# Editing a nanobody against a DUF6678 family protein

The target is a DUF6678 family protein from Alteromonadales, or possibly one domain of it. Its binding site is mostly loops, with an acidic patch, some hydrophobic side chains and a lysine-bearing strand that leads into a glycine-rich loop.

Target sequence: MHQDIFKFIDENNYVSVMNNTKWNKLGVAIEANEDKEPCVRVKFLFEDEPTGYSLMDWNFENHNCTLFEWIDIDPIKKIRIGGLVPDKEIDLSTHVLEILSQNNIPYSIENGMYRVWGYYASGNVPVFV

The binder is a 123-residue nanobody, whose three binding loops are called CDR1, CDR2 and CDR3.

Starting sequence: QVQLVETGGGLVQAGGSLRLSCAASGSIRITAAMGWFRQAPGKEREFVATIYRDEGSTYYADSVKGRFTISRDNGKNMVYLQMHSLKPEDTAIYYCAATRRYGDVGPEYYDYWGQGTQVTVSS

The predicted pose of the binder on its target:
Amino acid sequence: MHQDIFKFIDENNYVSVMNNTKWNKLGVAIEANEDKEPCVRVKFLFEDEPTGYSLMDWNFENHNCTLFEWIDIDPIKKIRIGGLVPDKEIDLSTHVLEILSQNNIPYSIENGMYRVWGYYASGNVPVFV
Amino acid sequence: QVQLVETGGGLVQAGGSLRLSCAASGSIRITAAMGWFRQAPGKEREFVATIYRDEGSTYYADSVKGRFTISRDNGKNMVYLQMHSLKPEDTAIYYCAATRRYGDVGPEYYDYWGQGTQVTVSS
């Protein structure tokens, strides 16, 4: 059980960036257009490794978004269309960046992915865009 | 969580046709693609066809291309596999599957599975 998040954040000198209101605002904006919904991976506070990339349910019942250390949003969607041809690529970058900008969501760019931070260690401040 | 239920299997003579249906329920919003796989006795589960949520893009295994058609009805959360020109080699348990990921079509990339429906093609 990760019910004592405040103690963990204090003990590890973490700075909070997103809150439940901002996570839900981002989720509503992302889910508004199913055709342009990006895959994401999640790094949870209490896990050593992030998840793989997939579509995510942005309906955060029972405060599960409070456990997000960060997420990476992949701006490129790849669709297999044939065995001997390159995957079809759909560039979602303009759409995703507009969502982040219009909803005042802080993010950094990490290896071409857009990282939205729930928390960061105070000794390792992200380069916010 | 996505639940998948297949129907439409049965016994058919070679050269015949069948249509398989897959009803999806639960968190279907998070499915990037749905597809069909099959497993014949003593063989590994193999890819048959997939349909993506994005513009209905489709991809087929070479062994079924031109004979099988995957389609969907988003209003009913249904995916179909229309099979024509059936051969005894098509005899297998057919599984509906769904994935939250884009990319590869192997069974290891699919997150949710139905329990399967038997298709038997007699010679």
């Amino acid at each position: 059980m990760h019910q004592d998040i405040f103690k963990f954040i204090d003990e590890n000198n973490y700075v909070s960036v997103m809150n439940n209101t901002k996570w839900n605002k981002l989720g509503v904006a992302i889910e508004a257009n199913e055709d342009k919904e990006p895959c994401v991976r999640v790094k949870f506070l209490f896990e050593d490794e992030p998840t793989g990339y997939s579509l995510m349910d942005w309906n955060f019942e029972n405060h599960n978004c409070t456990l997000f250390e960060w997420i990476d949003i992949d701006p490129i969607k790849k669709i297999r269309i044939g065995g001997l041809v390159p995957d079809k690529e759909i560039d979602l970058s303009t759409h995703v960046l507009e969502i982040l900008s219009q909803n005042n969501i802080p993010y950094s760019i990490e290896n071409g992915m857009y990282r939205v931070w729930g928390y960061y260690a105070s000794g390792n401040v992200p380069v916010f865009v | 969580q996505v639940q998948l239920v297949e129907t439409g299997g049965g016994l058919v003579q070679a050269g015949g046709s069948l249509r398989l249906s897959c009803a999806a329920s639960g968190s279907i919003r998070i499915t990037a693609a749905m597809g069909w796989f099959r497993q014949a006795p003593g063989k590994e589960r193999e890819f048959v066809a997939t349909i993506y949520r994005d513009e209905g893009s489709t991809y087929y295994a070479d062994s079924v291309k031109g004979r099988f058609t995957i389609s969907r009805d988003n209003g009913k959360n249904m995916v179909y596999l229309q099979m024509h020109s059936l051969k005894p080699e098509d005899t297998a348990i057919y599984y509906c599957a769904a994935t939250r990921r884009y990319g590869d079509v192997g069974p290891e990339y699919y997150d949710y599975w139905g329990q399967g429906t038997q298709v038997t093609v007699s010679s």

Every structure and binding effect described here is a computational prediction, not a measurement. Residues are numbered sequentially along each chain, not by an antibody scheme. Each design makes one edit to the best binder so far, the incumbent, and is compared with it.

## Y59M

The binder's Tyr59, in CDR2, lies against the target's Arg80, Ile81 and Gly82. Methionine replaces its ring with a flexible, nonpolar chain. Is Y59M worth synthesizing if the goal is tighter binding?

Prediction: Probably not; binding looks about the same. Methionine reaches the same three residues, which suggests that covering this loop does not require a ring. The starting design remains the incumbent.

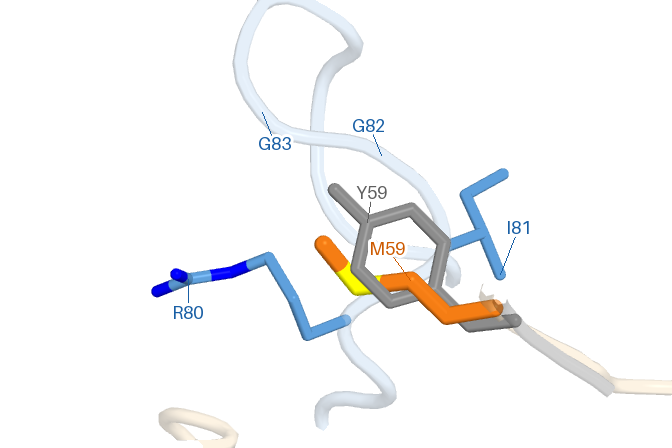
Y59M beside target Arg80, Ile81, Gly82 and Gly83, with the old side chain gray, the new one orange and the target's residues blue. These views use one predicted model apiece and draw its polar contacts as dashes; the text follows the consensus of the predictions, so the two can differ.

## Y59E

Glutamate puts a negative charge where the same tyrosine meets target Arg80, Ile81 and Gly82. Does Y59E impair binding?

Prediction: Yes, modelled binding is severely impaired, and the binder has no reliable placement on the target. Pairing with Arg80 might seem attractive, but pressing a carboxylate against isoleucine and glycine probably costs too much in lost hydration. Tyr59 stays.

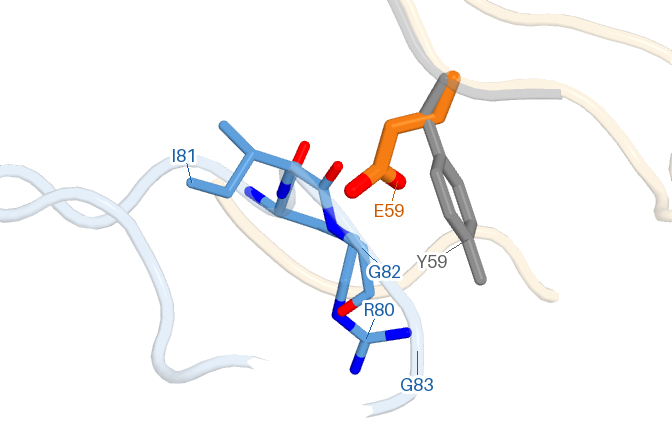
Y59E laid onto the incumbent's pose, with target Arg80 through Gly83.

## V105P

In CDR3, the binder's Val105 only grazes target Arg80. Proline is similar in size but locks the backbone. Does V105P compromise recognition of the target?

Prediction: Yes, recognition is expected to suffer badly. Proline still brushes Arg80, while elsewhere the binder's Arg53 ends up near target Lys77, bringing two positive charges together. The local contact explains little, though a stiffened CDR3 may shift how the binder sits. Val105 stays.

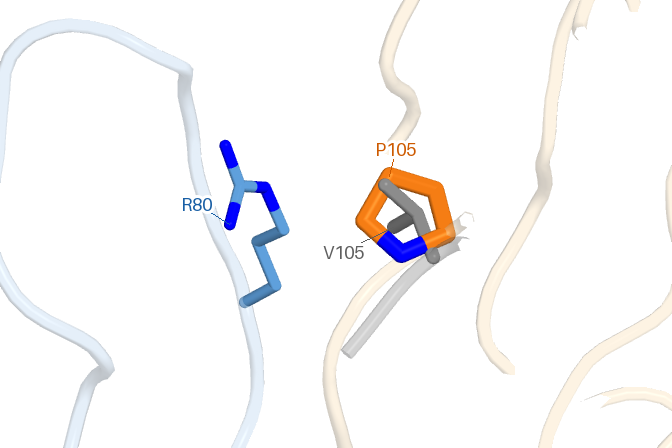
V105P next to target Arg80.

## Y102N

The binder's Tyr102, also in CDR3, nestles among target Cys39, Leu55, Lys77 and Ile79 and hydrogen-bonds to Lys77. Asparagine is smaller and can also form hydrogen bonds. Is Y102N likely to harm binding?

Prediction: Yes, it is likely very harmful. No convincing bound arrangement emerges, presumably because a short polar amide cannot fill the largely nonpolar space that the ring occupies. The edit is dropped.

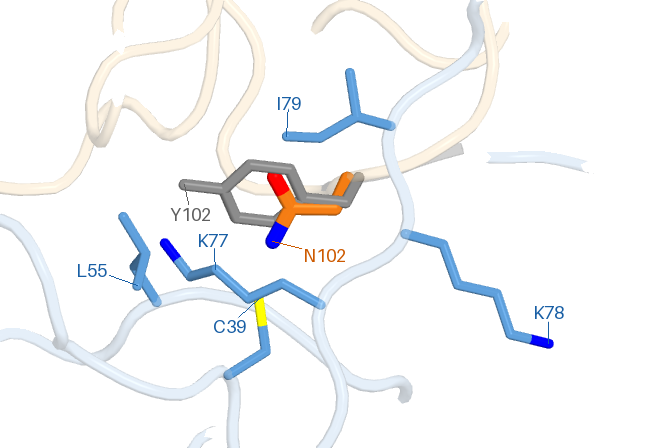
Y102N among target Cys39, Leu55, Lys77, Lys78 and Ile79.

## D54V

Asp54, in the binder's CDR2, touches target Lys77 and Ile79 and forms a salt bridge with the lysine. Valine is branched and uncharged. Does the D54V variant bind less or more avidly than the incumbent?

Prediction: More avidly, as modelled. Val54 rests against target Glu34 and Asp35, while the neighboring binder residue, Glu55, takes over the Lys77 bridge and the Ile79 contact. There are costs: binder Arg29 loses its salt bridge to target Glu31, and binder Arg53 loses its packing on target Glu34 and a hydrogen bond to that residue's backbone.

Removing a negative charge plausibly lets this position settle beside the acidic patch. D54V is carried forward in the new incumbent.

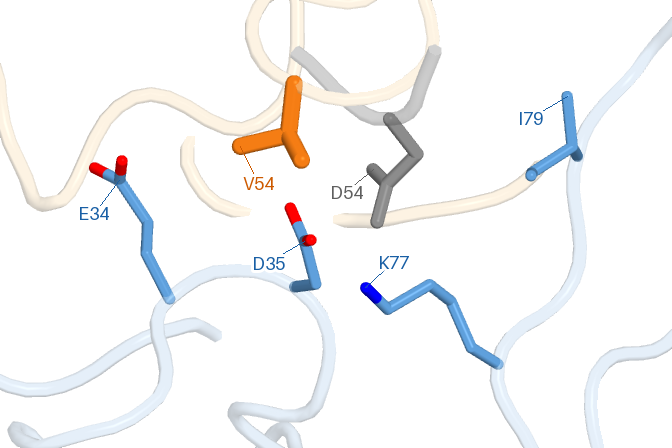
D54V with target Glu34, Asp35, Lys77 and Ile79.

## V54N

The binder's Val54 now leans on target Glu34 and Asp35. Suppose someone swaps in asparagine, which is also neutral but polar. Would V54N be an upgrade for binding?

Prediction: No, it is a computed downgrade. Asn54 hydrogen-bonds to the backbone of Glu34 but gives up valine's packing. Valine's advantage therefore seems to involve its nonpolar shape as well as its lack of charge, and it stays.

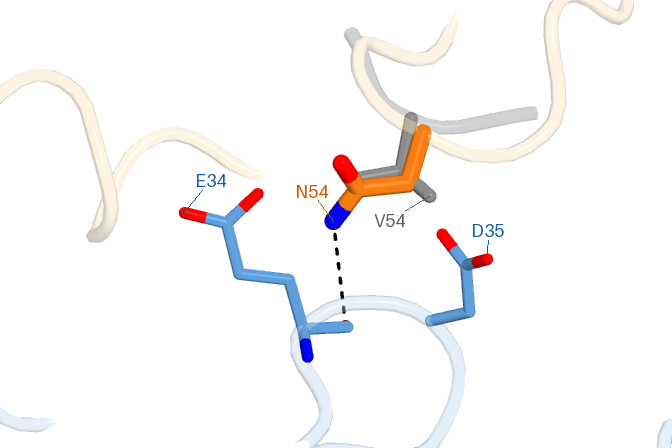
V54N beside target Glu34 and Asp35.

## R53H

In the incumbent's CDR2, Arg53 makes a salt bridge with target Glu34. Histidine offers a compact, mostly uncharged ring. Is R53H worth making in pursuit of tighter binding?

Prediction: No, it probably binds far worse. The complex becomes too uncertain to read contacts from. Histidine likely lacks both the reach and the steady positive charge that the acidic patch favors, so Arg53 is kept.

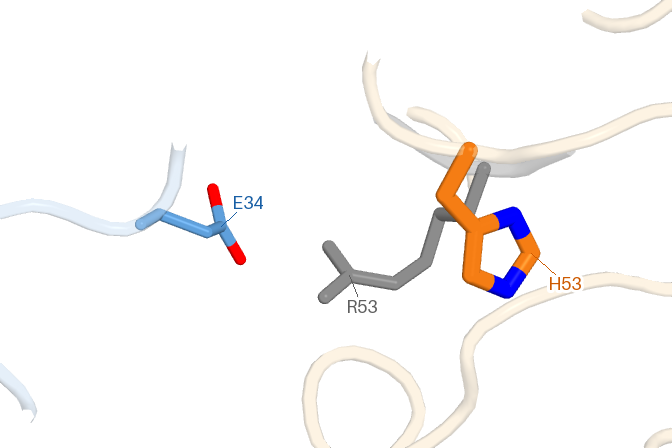
R53H laid onto the incumbent's pose, near target Glu34.

## R100Y

The binder's Arg100, in CDR3, presses against target Ser54 and hydrogen-bonds to it, while its backbone pairs with that of target Leu55. Does R100Y, which brings an aromatic ring, impair binding?

Prediction: Yes, predicted binding falls sharply, and no dependable pose is found. Tyrosine could in principle keep the backbone bond, so the trouble probably lies in the side chain: a rigid ring, a lost charge or both. Arg100 stays.

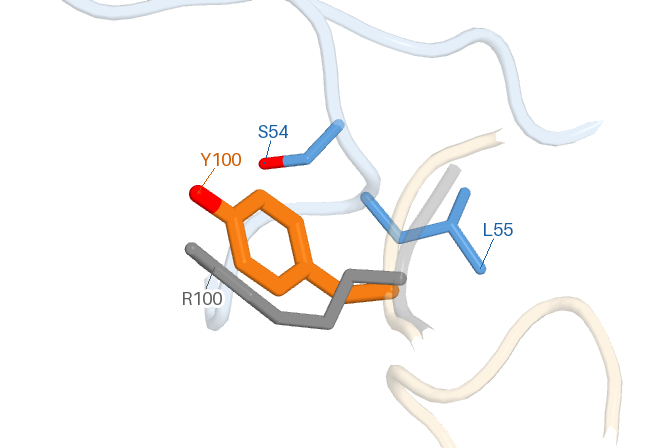
R100Y superimposed on the incumbent's pose, with target Ser54 and Leu55.

## Y59F

The incumbent's Tyr59 covers the target loop from Arg80 through Gly83. Phenylalanine removes only its hydroxyl. Does Y59F compromise recognition?

Prediction: No, modelled recognition is essentially unaffected. Phe59 covers the same stretch. Together with the methionine and glutamate results, this suggests that nonpolar bulk matters here and the hydroxyl is optional. With no gain, the incumbent keeps tyrosine.

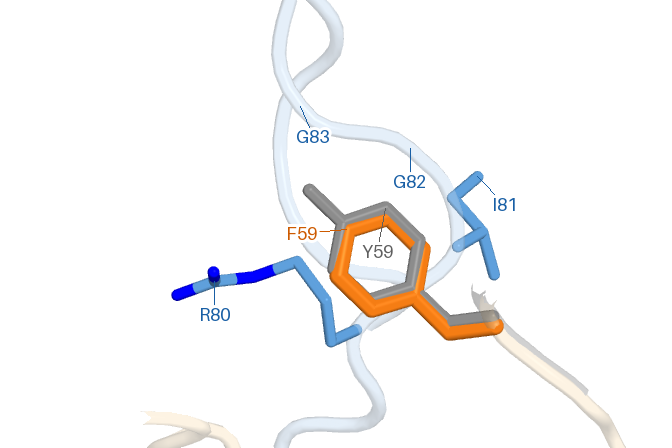
Y59F against target Arg80, Ile81, Gly82 and Gly83.

## Y52W

Tyr52, in the binder's CDR2, sits on target Ile79 and hydrogen-bonds to the backbone of target Arg80. Tryptophan is a larger aromatic that can also donate a hydrogen bond. Is Y52W likely to be harmful?

Prediction: Yes, it is likely to do substantial harm. Trp52 keeps both interactions and adds packing on Arg80, but its neighbors change partners. Binder Val54 leaves target Glu34 and Asp35 for Ile79 and Ile90, and binder Glu55 trades target Lys77 for Lys88. The bigger ring appears to pull CDR2 out of a better arrangement. Tyr52 stays.

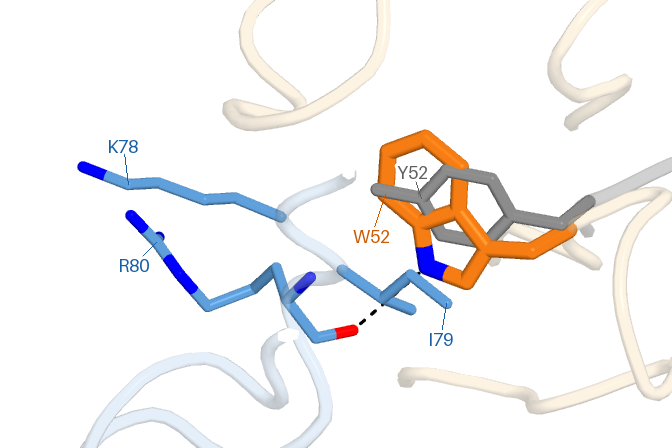
Y52W with target Lys78, Ile79 and Arg80.

## R53I

This design replaces the binder's Arg53, the salt-bridge partner of target Glu34, with hydrophobic isoleucine. Does R53I bind less or more avidly than the incumbent?

Prediction: Far less avidly, by computation, and its position on the target is unresolved. A branched nonpolar residue suits position 54 next door, but both replacements at 53 point to a need for a long, positive side chain. The incumbent stands.

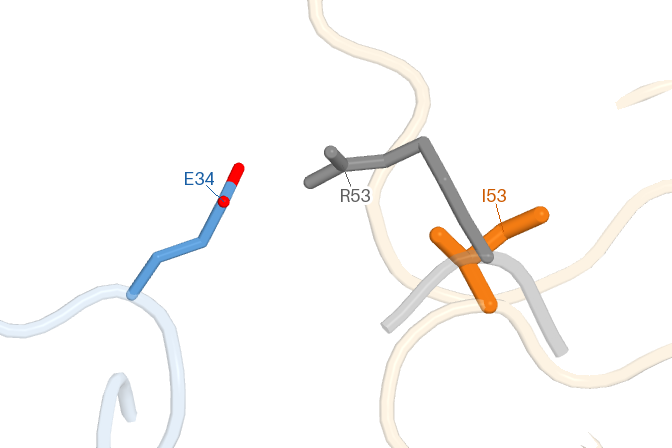
R53I laid onto the incumbent's pose, beside target Glu34.

## Y102R

The incumbent's Tyr102 contacts target Cys39, Leu55, Lys77, Lys78 and Ile79. Suppose arginine, large and positively charged, takes its place. Would Y102R be an upgrade?

Prediction: No, a steep downgrade is expected, with no well-defined complex. Size alone is apparently not enough, and arginine's charge is probably unwelcome among hydrophobic groups and lysines. Tyr102 is retained.

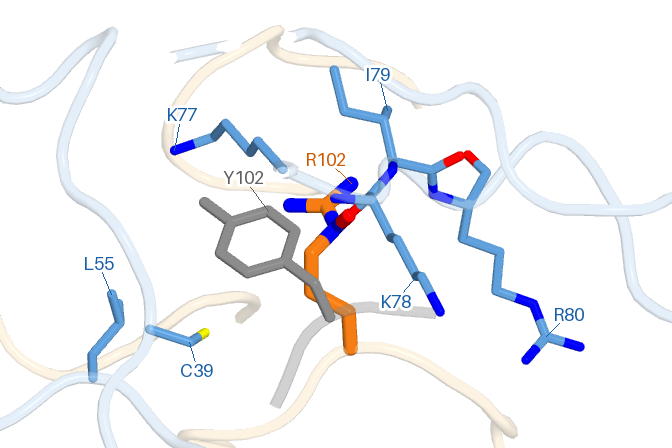
Y102R among target Cys39, Leu55 and Lys77 through Arg80.

## G103K

The binder's Gly103, in CDR3, uses its backbone to hydrogen-bond with target Arg80 and with the backbone of target Lys78. Lysine adds a long, charged side chain. Is G103K worth synthesizing for tighter binding?

Prediction: No, it probably binds much worse. Lys103 touches Lys78, placing like charges together, and both hydrogen bonds disappear. Binder Arg29 also loses its bridge to target Glu34, and binder Val105 its contact with Arg80. Repulsion, crowding or both may keep the backbones apart. Gly103 stays.

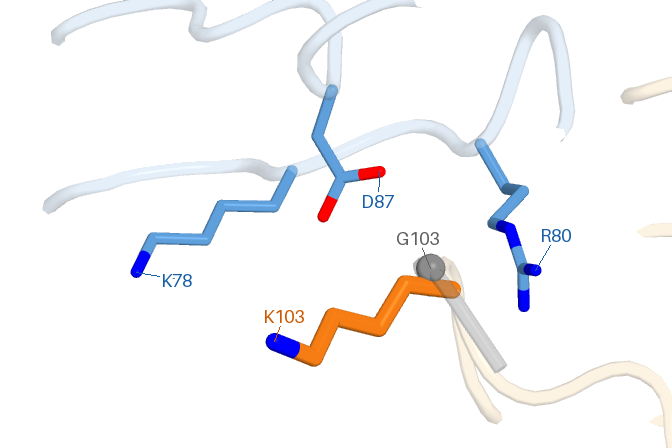
G103K with target Lys78, Arg80 and Asp87.

## R29L

In CDR1, the binder's Arg29 forms salt bridges with target Glu34 and Glu37, lies against Glu31 and Glu34, and hydrogen-bonds to the Glu31 backbone. Leucine offers bulk without charge. Does R29L impair binding?

Prediction: Yes, computed binding is greatly impaired, leaving no trustworthy pose. Leucine can make neither the salt bridges nor a side-chain hydrogen bond, which likely removes an anchor on the acidic patch. The edit is discarded.

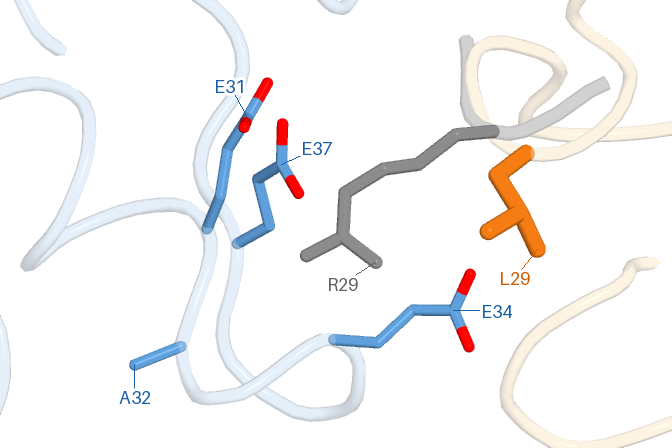
R29L overlaid on the incumbent's pose, with target Glu31, Ala32, Glu34 and Glu37.

## T31I

The binder's Thr31, in CDR1, makes only glancing contact with target Leu55. Isoleucine keeps the branching but is larger and has no hydroxyl. Does T31I compromise recognition?

Prediction: No, recognition is predicted to improve. Ile31 also just skims Leu55, so the contacts do not explain the gain. A more hydrophobic neighbor for the leucine, or a better-supported CDR1, is only a guess. T31I joins D54V in the new incumbent.

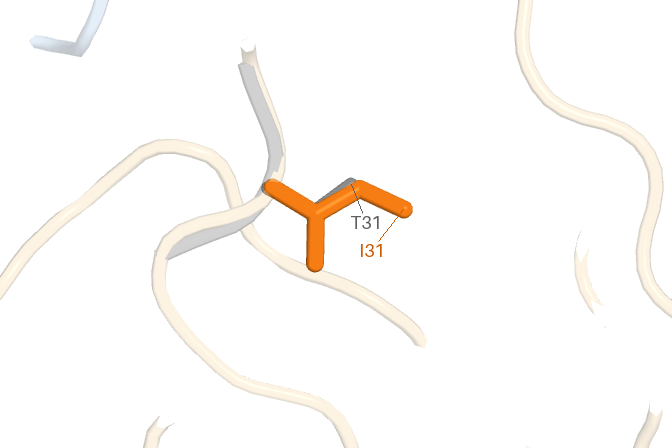
T31I, with no target residue close enough to be drawn.

## Y102D

In this incumbent, Tyr102 rests against target Cys39, Leu55, Lys77 and Lys78. Aspartate is short and carries a charge opposite to the lysines. Is Y102D likely to harm binding?

Prediction: Yes, the expected harm is large. Asp102 does touch Lys77 and form a salt bridge with it, but the ring's other contacts vanish. Binder Arg53 loses its bridge to target Glu34, and binder Val54 moves from target Glu34 and Asp35 to Lys77. New contacts from binder Ala32 to target Leu55 and binder Tyr52 to target Arg80 do not compensate.

As with asparagine and arginine, the likely problem is the loss of broad aromatic packing. Tyr102 stays.

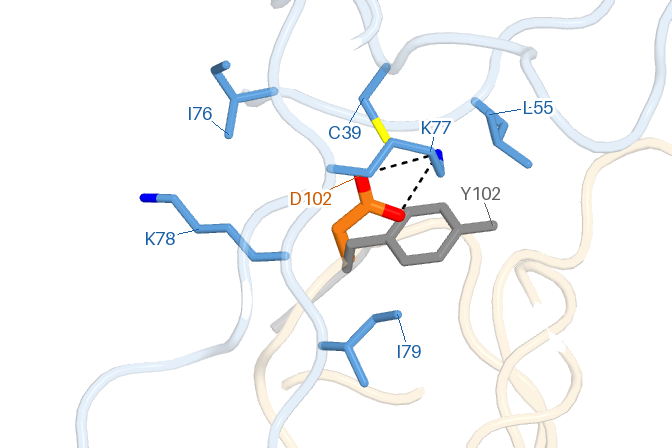
Y102D among target Cys39, Leu55 and Ile76 through Ile79.

## I30D

Ile30, in the binder's CDR1, lies against target Asp57. Aspartate makes this position smaller and acidic. Does the I30D variant bind less or more avidly than the incumbent?

Prediction: Much less avidly in the model, which cannot place the binder with confidence. The edit probably replaces a packing contact with repulsion between two carboxylates. Ile30 is kept.

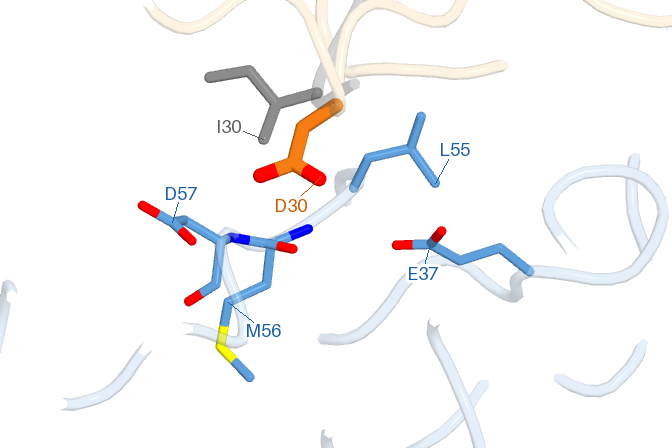
I30D laid onto the incumbent's pose, with target Glu37, Leu55, Met56 and Asp57.

## The final design: D54V+T31I

The best design overall is D54V+T31I. It is predicted to bind far better than the starting nanobody, and its interface is modelled with confidence.

Final sequence: QVQLVETGGGLVQAGGSLRLSCAASGSIRIIAAMGWFRQAPGKEREFVATIYRVEGSTYYADSVKGRFTISRDNGKNMVYLQMHSLKPEDTAIYYCAATRRYGDVGPEYYDYWGQGTQVTVSS

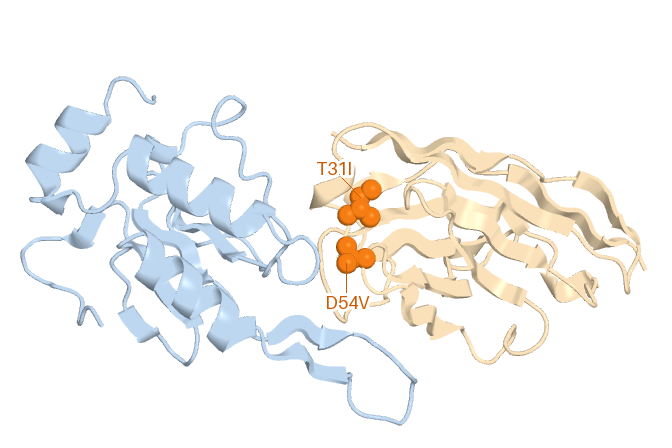
The whole final complex, with the target pale blue, the binder pale orange and the changed side chains, Ile31 and Val54, as orange spheres.

## What this target wants from a binder

At the target's acidic patch around Glu34 and Glu37, the predictions favor long, positive side chains, supplied by binder Arg29 and Arg53. Beside them, binder position 54 does better with valine than with aspartate or asparagine, leaving binder Glu55 to pair with target Lys77.

In the binder's CDR3, they favor Arg100 against target Ser54 and Leu55, the ring of Tyr102 between target Cys39, Leu55 and the lysine-bearing strand, and Gly103 where the two backbones meet. Binder Tyr52 suits target Ile79, while position 59 accepts tyrosine, phenylalanine or methionine over the glycine-rich loop. In CDR1, isoleucine is favored at both 30 and 31, although the reason at 31 is unclear.

The predictions argue against giving up those three arginines, and against acids at binder positions 30 and 59, polar or charged replacements for the ring at 102, lysine at 103, tryptophan at 52 and proline at 105. A new salt bridge or extra contact can accompany weaker predicted binding, so judge each edit by what happens across the whole interface.